# Editing a nanobody against a Sphingobacteriaceae response regulator

The target is a response regulator transcription factor from Sphingobacteriaceae, possibly just one domain of it: MGNFERIKIAIIEDNPIVRSVLKVLLSSYSNIIFEIVLELESLIDFDRLDTSKYQSPDIILLDIRMPEISGLDGIPMLYKSFPDSLIIMITDVEDKDVVMKCIQAGAKGYLSKGFDQQELINGITSVAHGGSFISPAIARKVFDHIRNRNNMIDELTRRQQEIVEGIVEGLSYKLIGYKFGISIDTVREHIKNIYKKLNINSKGELVALLKF

The starting nanobody, numbered sequentially along its chain, is: DVQLVESGGGLVQAGGSLRVSCAASGRTSSISMMGWFRQAPGKEREFVAAILGPRSVTYYADSVKGRFTISRDSAKNTVYLQMNSLKPEDTAVYYCAATLRLNLDRLFEPEGFDYWGQGTQVTVSS

Backbone model:
Amino acid sequence: MGNFERIKIAIIEDNPIVRSVLKVLLSSYSNIIFEIVLELESLIDFDRLDTSKYQSPDIILLDIRMPEISGLDGIPMLYKSFPDSLIIMITDVEDKDVVMKCIQAGAKGYLSKGFDQQELINGITSVAHGGSFISPAIARKVFDHIRNRNNMIDELTRRQQEIVEGIVEGLSYKLIGYKFGISIDTVREHIKNIYKKLNINSKGELVALLKF
Amino acid sequence: DVQLVESGGGLVQAGGSLRVSCAASGRTSSISMMGWFRQAPGKEREFVAAILGPRSVTYYADSVKGRFTISRDSAKNTVYLQMNSLKPEDTAVYYCAATLRLNLDRLFEPEGFDYWGQGTQVTVSS
Repeated sequence: MGNFERIKIAIIEDNPIVRSVLKVLLSSYSNIIFEIVLELESLIDFDRLDTSKYQSPDIILLDIRMPEISGLDGIPMLYKSFPDSLIIMITDVEDKDVVMKCIQAGAKGYLSKGFDQQELINGITSVAHGGSFISPAIARKVFDHIRNRNNMIDELTRRQQEIVEGIVEGLSYKLIGYKFGISIDTVREHIKNIYKKLNINSKGELVALLKF
Repeated sequence: DVQLVESGGGLVQAGGSLRVSCAASGRTSSISMMGWFRQAPGKEREFVAAILGPRSVTYYADSVKGRFTISRDSAKNTVYLQMNSLKPEDTAVYYCAATLRLNLDRLFEPEGFDYWGQGTQVTVSS
């Protein structure tokens, strides 16, 4: 019976008391060995780190609310250095746009701020074994976002929907103009109005909206 | 549900010691954290000390570090606060608190605890 599962953990969280509590919860669990291989209080500290000197974590526990560089902005930084690591957000963020951006950036799990030890352990193990864990309140935000996206698209004019379809198909603005018999400047004007109606700022945001 | 009953308060001279106790009953096996708060007249309830998880890891407010010790007797479902080197500013009603679920953004805040005792008065005379 000596074969305990081993999971390497990084914790990135600016509050030292929260880091201490997370370590206590992980070390108190007897069926899995959680090894803390990296502990940081900021993503500025991460940016200065020589990551080649550290074991690659299996799981990164990442706070969103941190000074200077948010956890959301940190997701691509972490994947650049640890491309095989799985990021779990630990957050009280209720803003569905922020939640969706974290998911789109590659986060594999979310824990809401209220949990017990077993929920933390289940979240980590589910993600480590190829699944995902999303706290029910966060999961509801994801479902509501998908519904609201569909409602917003239904409010576009027929011409606006045709232009959106062209963008999703990968057509250049010039090709969209040729397809519909309008100038590239007219296409850009339609796209500006589409972005305003959908409350987005870029082509990347439009594609991301429609991907979900 | 969890019920908490404090005892052991009283009057003590400055520099003295006092131990307060909190007996828990009900769903005590589900408690993730227990702690002590205090409230002086006209002030907000403030964190004093907490004890976390089965390994009994302890946390203290800066104002009481080195003077106060929180401990637990799991067999009796009782948490203690040993208060040494007491000062007049330690005068307050001391409340026991417990929670079944941790709130990482409100650790050691009153809002992070679901269950409260009635409080016990500690008075430190100069």

None of these binders has been made or tested, so every structure and every effect on binding is a prediction.

1. We begin in the nanobody's CDR1, with Ser32 to Gln. The serine only grazes the target's Asp116. This mutant is expected to be a stronger binder than the starting design, and it becomes the incumbent, the best design so far and the base for further edits. Gln32 rests against Asp116 and forms a hydrogen bond with the target's backbone at Gln117. The likely reason is reach: glutamine carries its polar group far enough to meet a partner that serine falls short of.

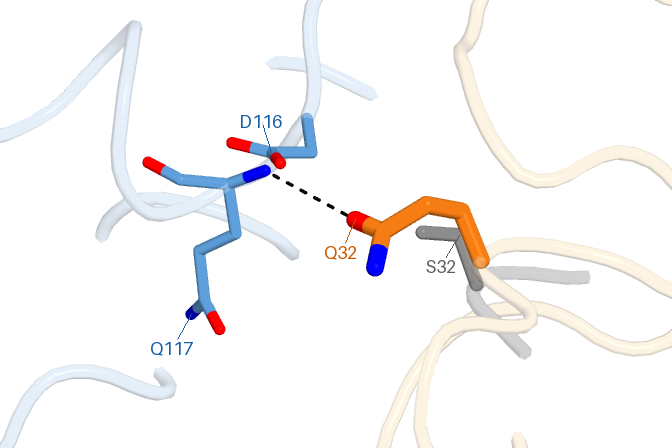
Ser32 to Gln beside the target's Asp116 and Gln117, with the old side chain in gray, the new one in orange and target residues in blue. Only one of the repeated predictions is pictured each time, with dashes for its possible hydrogen bonds; a bond that most other predictions lack is treated as absent in the text.

2. Now we move to CDR3 for Thr99 to Val, which replaces a hydroxyl with a methyl group. The threonine has no lasting contact with the target. We expect an equally strong binder, so the incumbent stays. Valine makes no lasting contact either, which probably explains the indifference. The binder's Leu104 does pick up a contact with the target's Leu22, without a noticeable benefit.

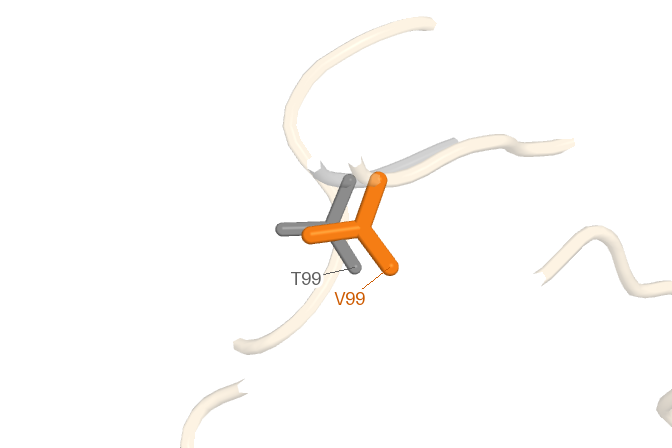
Thr99 to Val, with no target residue near enough to be drawn.

3. This mutant carries two CDR3 edits, Arg101 to Tyr and Leu104 to Val. Arg101 lies along the target's Gly114 and Phe115, hydrogen-bonds to the Gly114 backbone and forms a salt bridge with Glu119. Leu104 sits against the target's Val18 and Phe115. The result is expected to be a far weaker binder than the incumbent, and both edits are dropped. The mutant cannot be placed reliably on the target, so we have no new contacts to read. Tyrosine cannot supply the positive charge, and valine may be too short for the hydrophobic patch, but we cannot divide the blame between them.

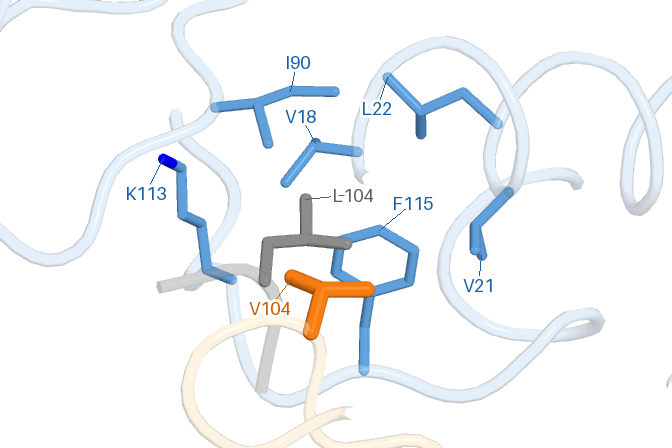
Leu104 to Val, shown with the target's Val18, Val21, Leu22, Ile90, Lys113 and Phe115.

4. Between those positions, we try Asn103 to Asp. The asparagine leans on the target's Lys113. This mutant is expected to be neither a stronger nor a weaker binder, and the incumbent keeps its asparagine. Asp103 just brushes Lys113 and Gly114. You might look for a salt bridge with the lysine, but none appears, which may be why the added charge brings nothing.

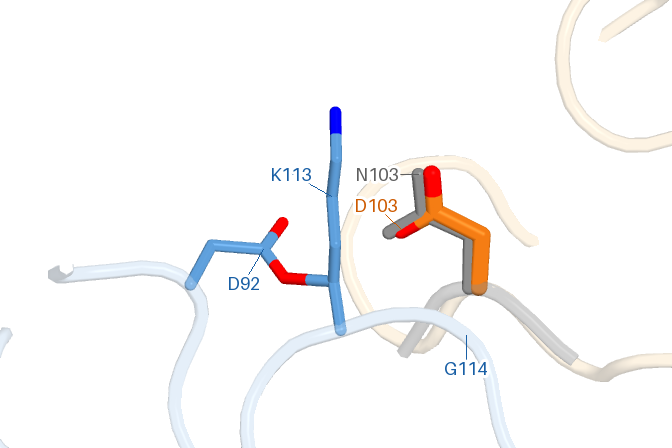
Asn103 to Asp near the target's Asp92, Lys113 and Gly114.

5. Over in CDR2, the edit is Tyr59 to Gln. The tyrosine hydrogen-bonds to the target's Ser20 and lies against Val21, both on the same helix. Here the prediction is a weaker binder, so tyrosine stays. Gln59 loses both interactions and makes only a glancing contact with the target's Ile17. Glutamine can form hydrogen bonds too, but this spot seems to suit a rigid ring that covers a hydrophobic side chain while holding a hydroxyl in place.

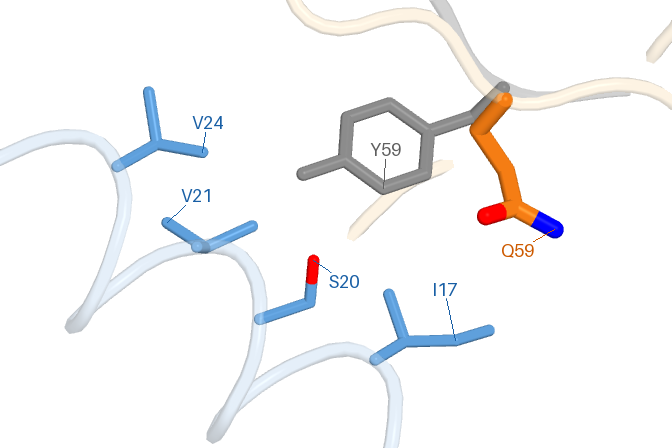
Tyr59 to Gln, with the target's Ile17, Ser20, Val21 and Val24.

6. We return to CDR3 with Arg101 to Pro. Recall that the arginine engages the target's Gly114 and Phe115 and pairs with Glu119. Compared with the incumbent, this is expected to be a much weaker binder, and we leave it behind. No dependable bound structure emerges. Proline, like the tyrosine we saw here, lacks the long, positively charged side chain, so losing the arginine's interactions is a plausible common cause. Proline also constrains the backbone, which could add to the damage.

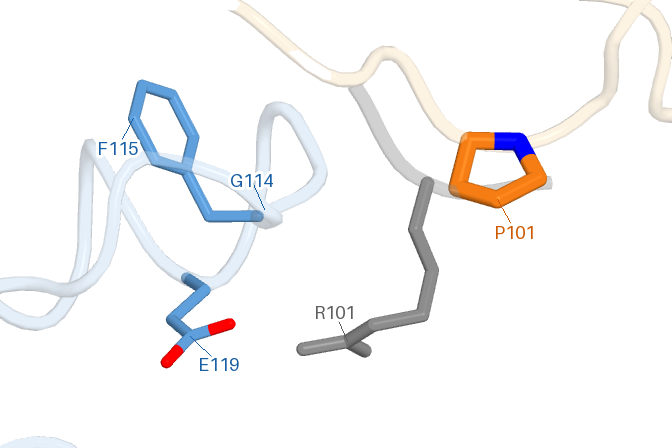
Arg101 to Pro, with the target's Gly114, Phe115 and Glu119.

7. One residue earlier in the loop, we have Leu100 to Val. The leucine makes only faint contact with the target's Asp116. The mutant is expected to be about as strong a binder as the incumbent, which remains in place. Valine makes the same faint contact. Apparently the target uses so little of this side chain that shortening it hardly matters.

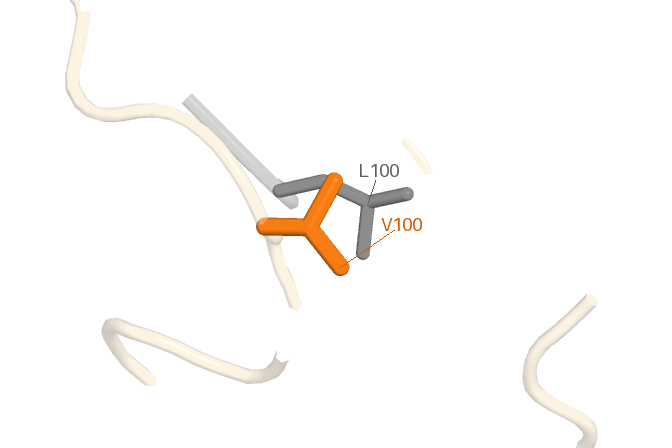
Leu100 to Val, with no target residue within drawing range.

8. Further along CDR3 comes Leu107 to Lys. This leucine nestles against Val18 and Val21 on the target's helix. A far weaker binder is expected, and the incumbent is unchanged. The prediction settles on no trustworthy arrangement of the two proteins. Presumably the trouble is that lysine brings a charge to valines that cannot compensate it for leaving water, and also gives up leucine's branched hydrophobic shape.

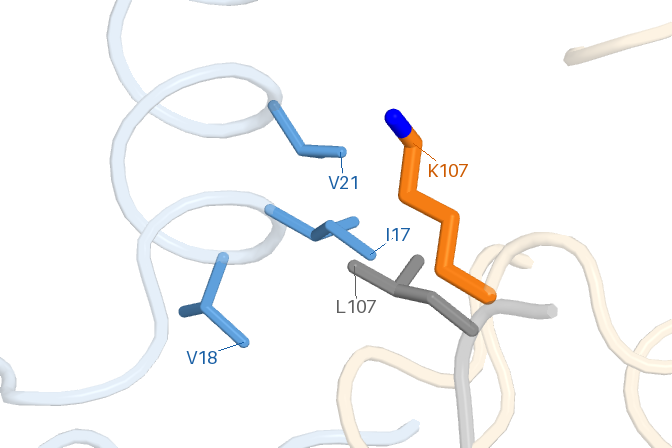
Leu107 to Lys, facing the target's Ile17, Val18 and Val21.

9. Here we take two edits together, Val57 to Ala in CDR2 and Arg106 to His in CDR3. Val57 touches the target's Val24, while Arg106 sits near the target's Lys113, positive beside positive. This mutant is expected to be a stronger binder, and it becomes the incumbent with both edits. Ala57 still reaches Val24, and His106 has no persistent contact with the target. Histidine is mostly neutral, so relief of the repulsion is a reasonable explanation. The smaller alanine might also fit better, and we cannot credit either edit alone.

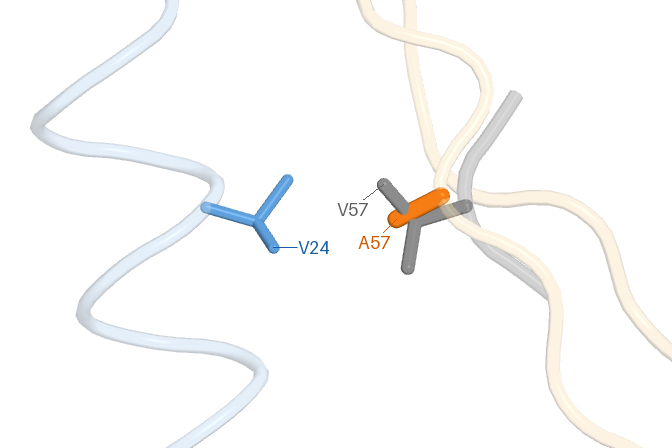
Val57 to Ala next to the target's Val24.

10. Near the end of CDR3, the binder's Asp114 goes to Ser. The aspartate makes no sustained contact with the target. Expect a binder of much the same strength, so the edit is not carried forward. Serine also stays clear of the target, and the charge it removes was probably doing little for the interface. Once again the binder's Leu104 gains a contact with the target's Leu22, with no evident payoff.

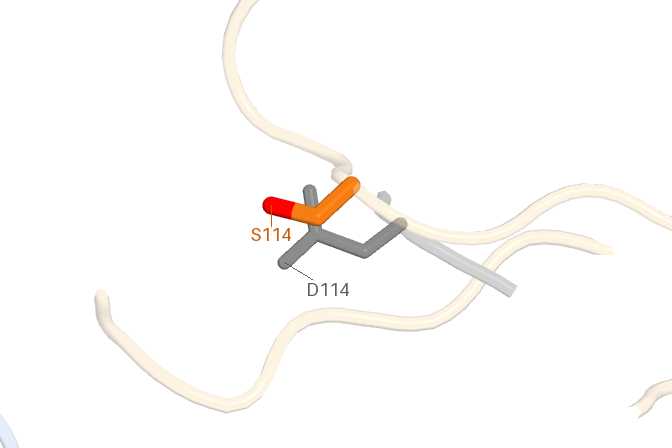
The binder's Asp114 to Ser, with no target residue close enough to show.

11. Back at position 107 of CDR3, the edit is Leu107 to Glu. In the incumbent, the leucine still covers the target's Val18 and Val21. The mutant is expected to be a far weaker binder, and leucine is retained. As with lysine, we get no credible model of the complex. Both signs of charge have now fared badly, which suggests that this patch calls for a nonpolar partner.

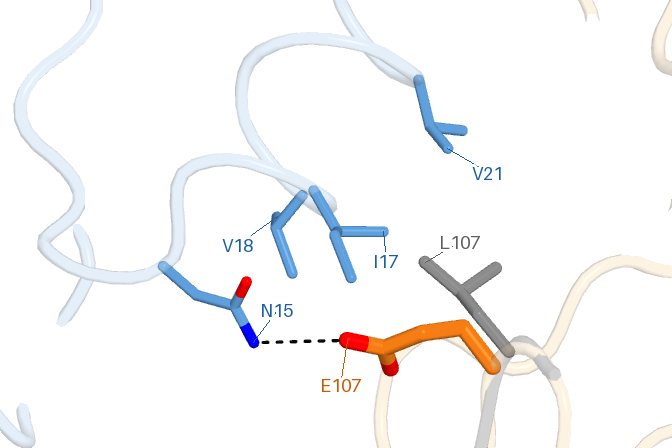
Leu107 to Glu, with the target's Asn15, Ile17, Val18 and Val21.

12. Staying in CDR3, consider Leu102 to Gln. The leucine's side chain presses against the target's Leu25, and its backbone hydrogen-bonds to the target's backbone at Gly114 and Phe115. This one is expected to be a much weaker binder than the incumbent, and it is set aside. Its position on the target is too uncertain for us to describe contacts. Glutamine could in principle make the same backbone bonds, so the likely problem is a polar amide facing Leu25. The leucine's hydrophobic contact may also hold the loop where those bonds can form.

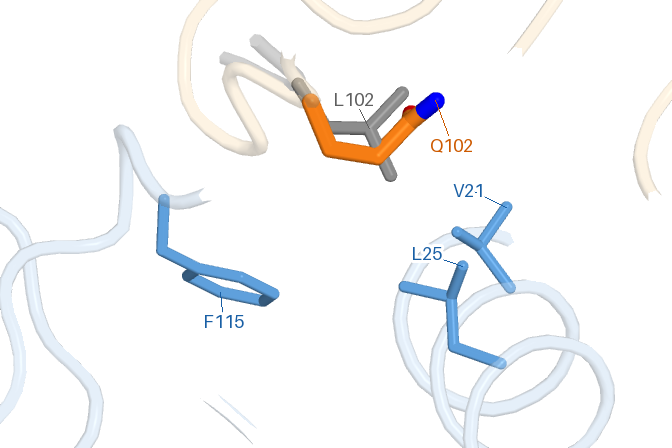
Leu102 to Gln among the target's Val21, Leu25 and Phe115.

13. In CDR2 we now try Arg55 to Gly. The arginine lies against the target's Ser28 and has no salt bridge to the target. The mutant is expected to be a stronger binder, and it takes over as the incumbent. Gly55 only skims the target's Val24 and Ser28, while the binder's Tyr59 gains a contact with the target's Ile17. Glycine's own contacts do not explain the improvement. Perhaps shedding a bulky side chain, or freeing the backbone, lets CDR2 settle better along the helix.

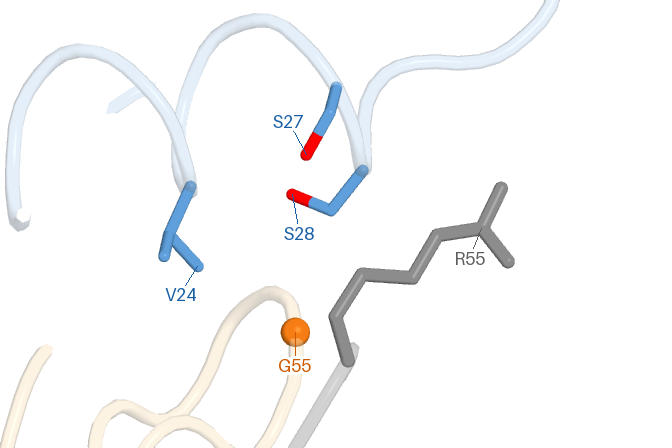
Arg55 to Gly beside the target's Val24, Ser27 and Ser28.

14. Next door in CDR2, the edit is Pro54 to Ile. In the current incumbent, the proline fits against the target's Leu25 and Gln117. We expect a weaker binder from this change, so proline stays. Ile54 keeps the contact with Gln117 but loses Leu25. Hydrophobic character alone seems insufficient here, and proline's compact ring may give the loop the shape it needs to reach both residues.

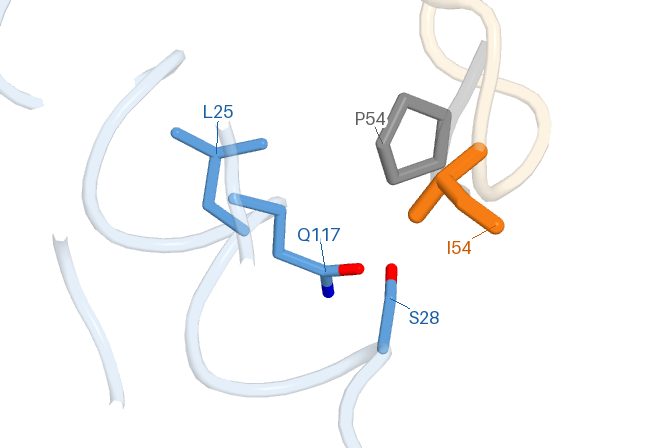
Pro54 to Ile, with the target's Leu25, Ser28 and Gln117.

15. We revisit Asn103 to Asp in CDR3, now on the current incumbent, where the asparagine just grazes the target's Gly114. Again the mutant is expected to be a comparably strong binder, and the edit is not kept. Asp103 lightly touches the target's Lys113 and Gly114, still without a salt bridge. Getting the same answer in two backgrounds suggests that the target hardly distinguishes amide from acid here.

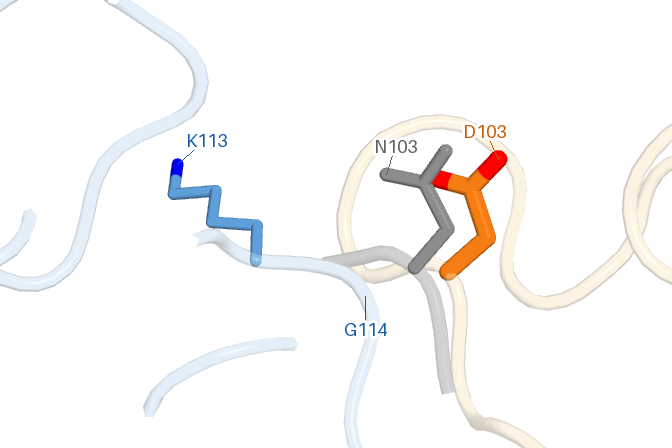
Asn103 to Asp next to the target's Lys113 and Gly114.

The best design overall is therefore mutant 13, which carries Ser32 to Gln, Arg55 to Gly, Val57 to Ala and Arg106 to His. It is expected to be a far stronger binder than the starting nanobody, and its interface is predicted with confidence.

Its sequence is: DVQLVESGGGLVQAGGSLRVSCAASGRTSSIQMMGWFRQAPGKEREFVAAILGPGSATYYADSVKGRFTISRDSAKNTVYLQMNSLKPEDTAVYYCAATLRLNLDHLFEPEGFDYWGQGTQVTVSS

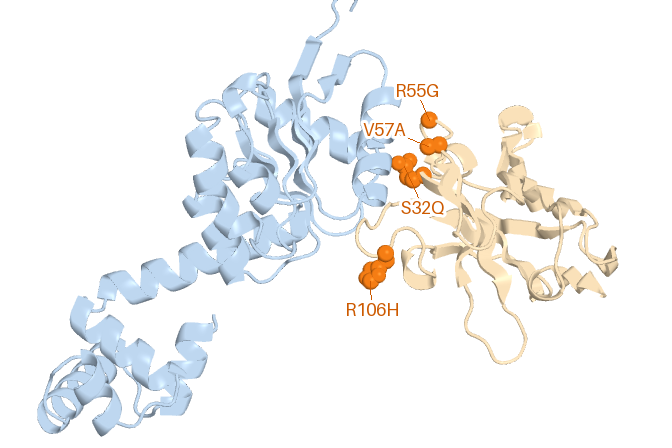
The whole final complex, with the target in pale blue, the binder in pale orange and the side chains that differ from the start as orange spheres.

So what does this target want? The predictions favor nonpolar cover for its helical face, from Ile17 to Leu25, and for the adjoining Phe115. The clearest cases are the binder's Leu102, against Leu25, and Leu107, against Val18 and Val21. The binder's Leu52, Leu104 and Phe108 add to this cover, though none was edited on its own. In CDR2, the predictions prefer a compact proline at 54 and a tyrosine at 59, whose ring meets the target's Ile17 and Val21 while its hydroxyl reaches Ser20.

Along the target's stretch from Gly114 to Glu119, they favor well-placed polar partners. The binder's Arg101 supplies a backbone-directed hydrogen bond and the salt bridge to Glu119, Leu102 pairs backbone to backbone with Phe115, and Gln32 reaches the backbone of Gln117.

At the edges, they favor glycine over arginine at binder position 55, and alanine at 57 together with histidine at 106, which takes a positive charge away from the target's Lys113. The edits tried at binder positions 99, 100, 103 and 114 make little difference. What the predictions argue against most firmly is a charge at 107, a polar side chain at 102, or giving up the arginine at 101.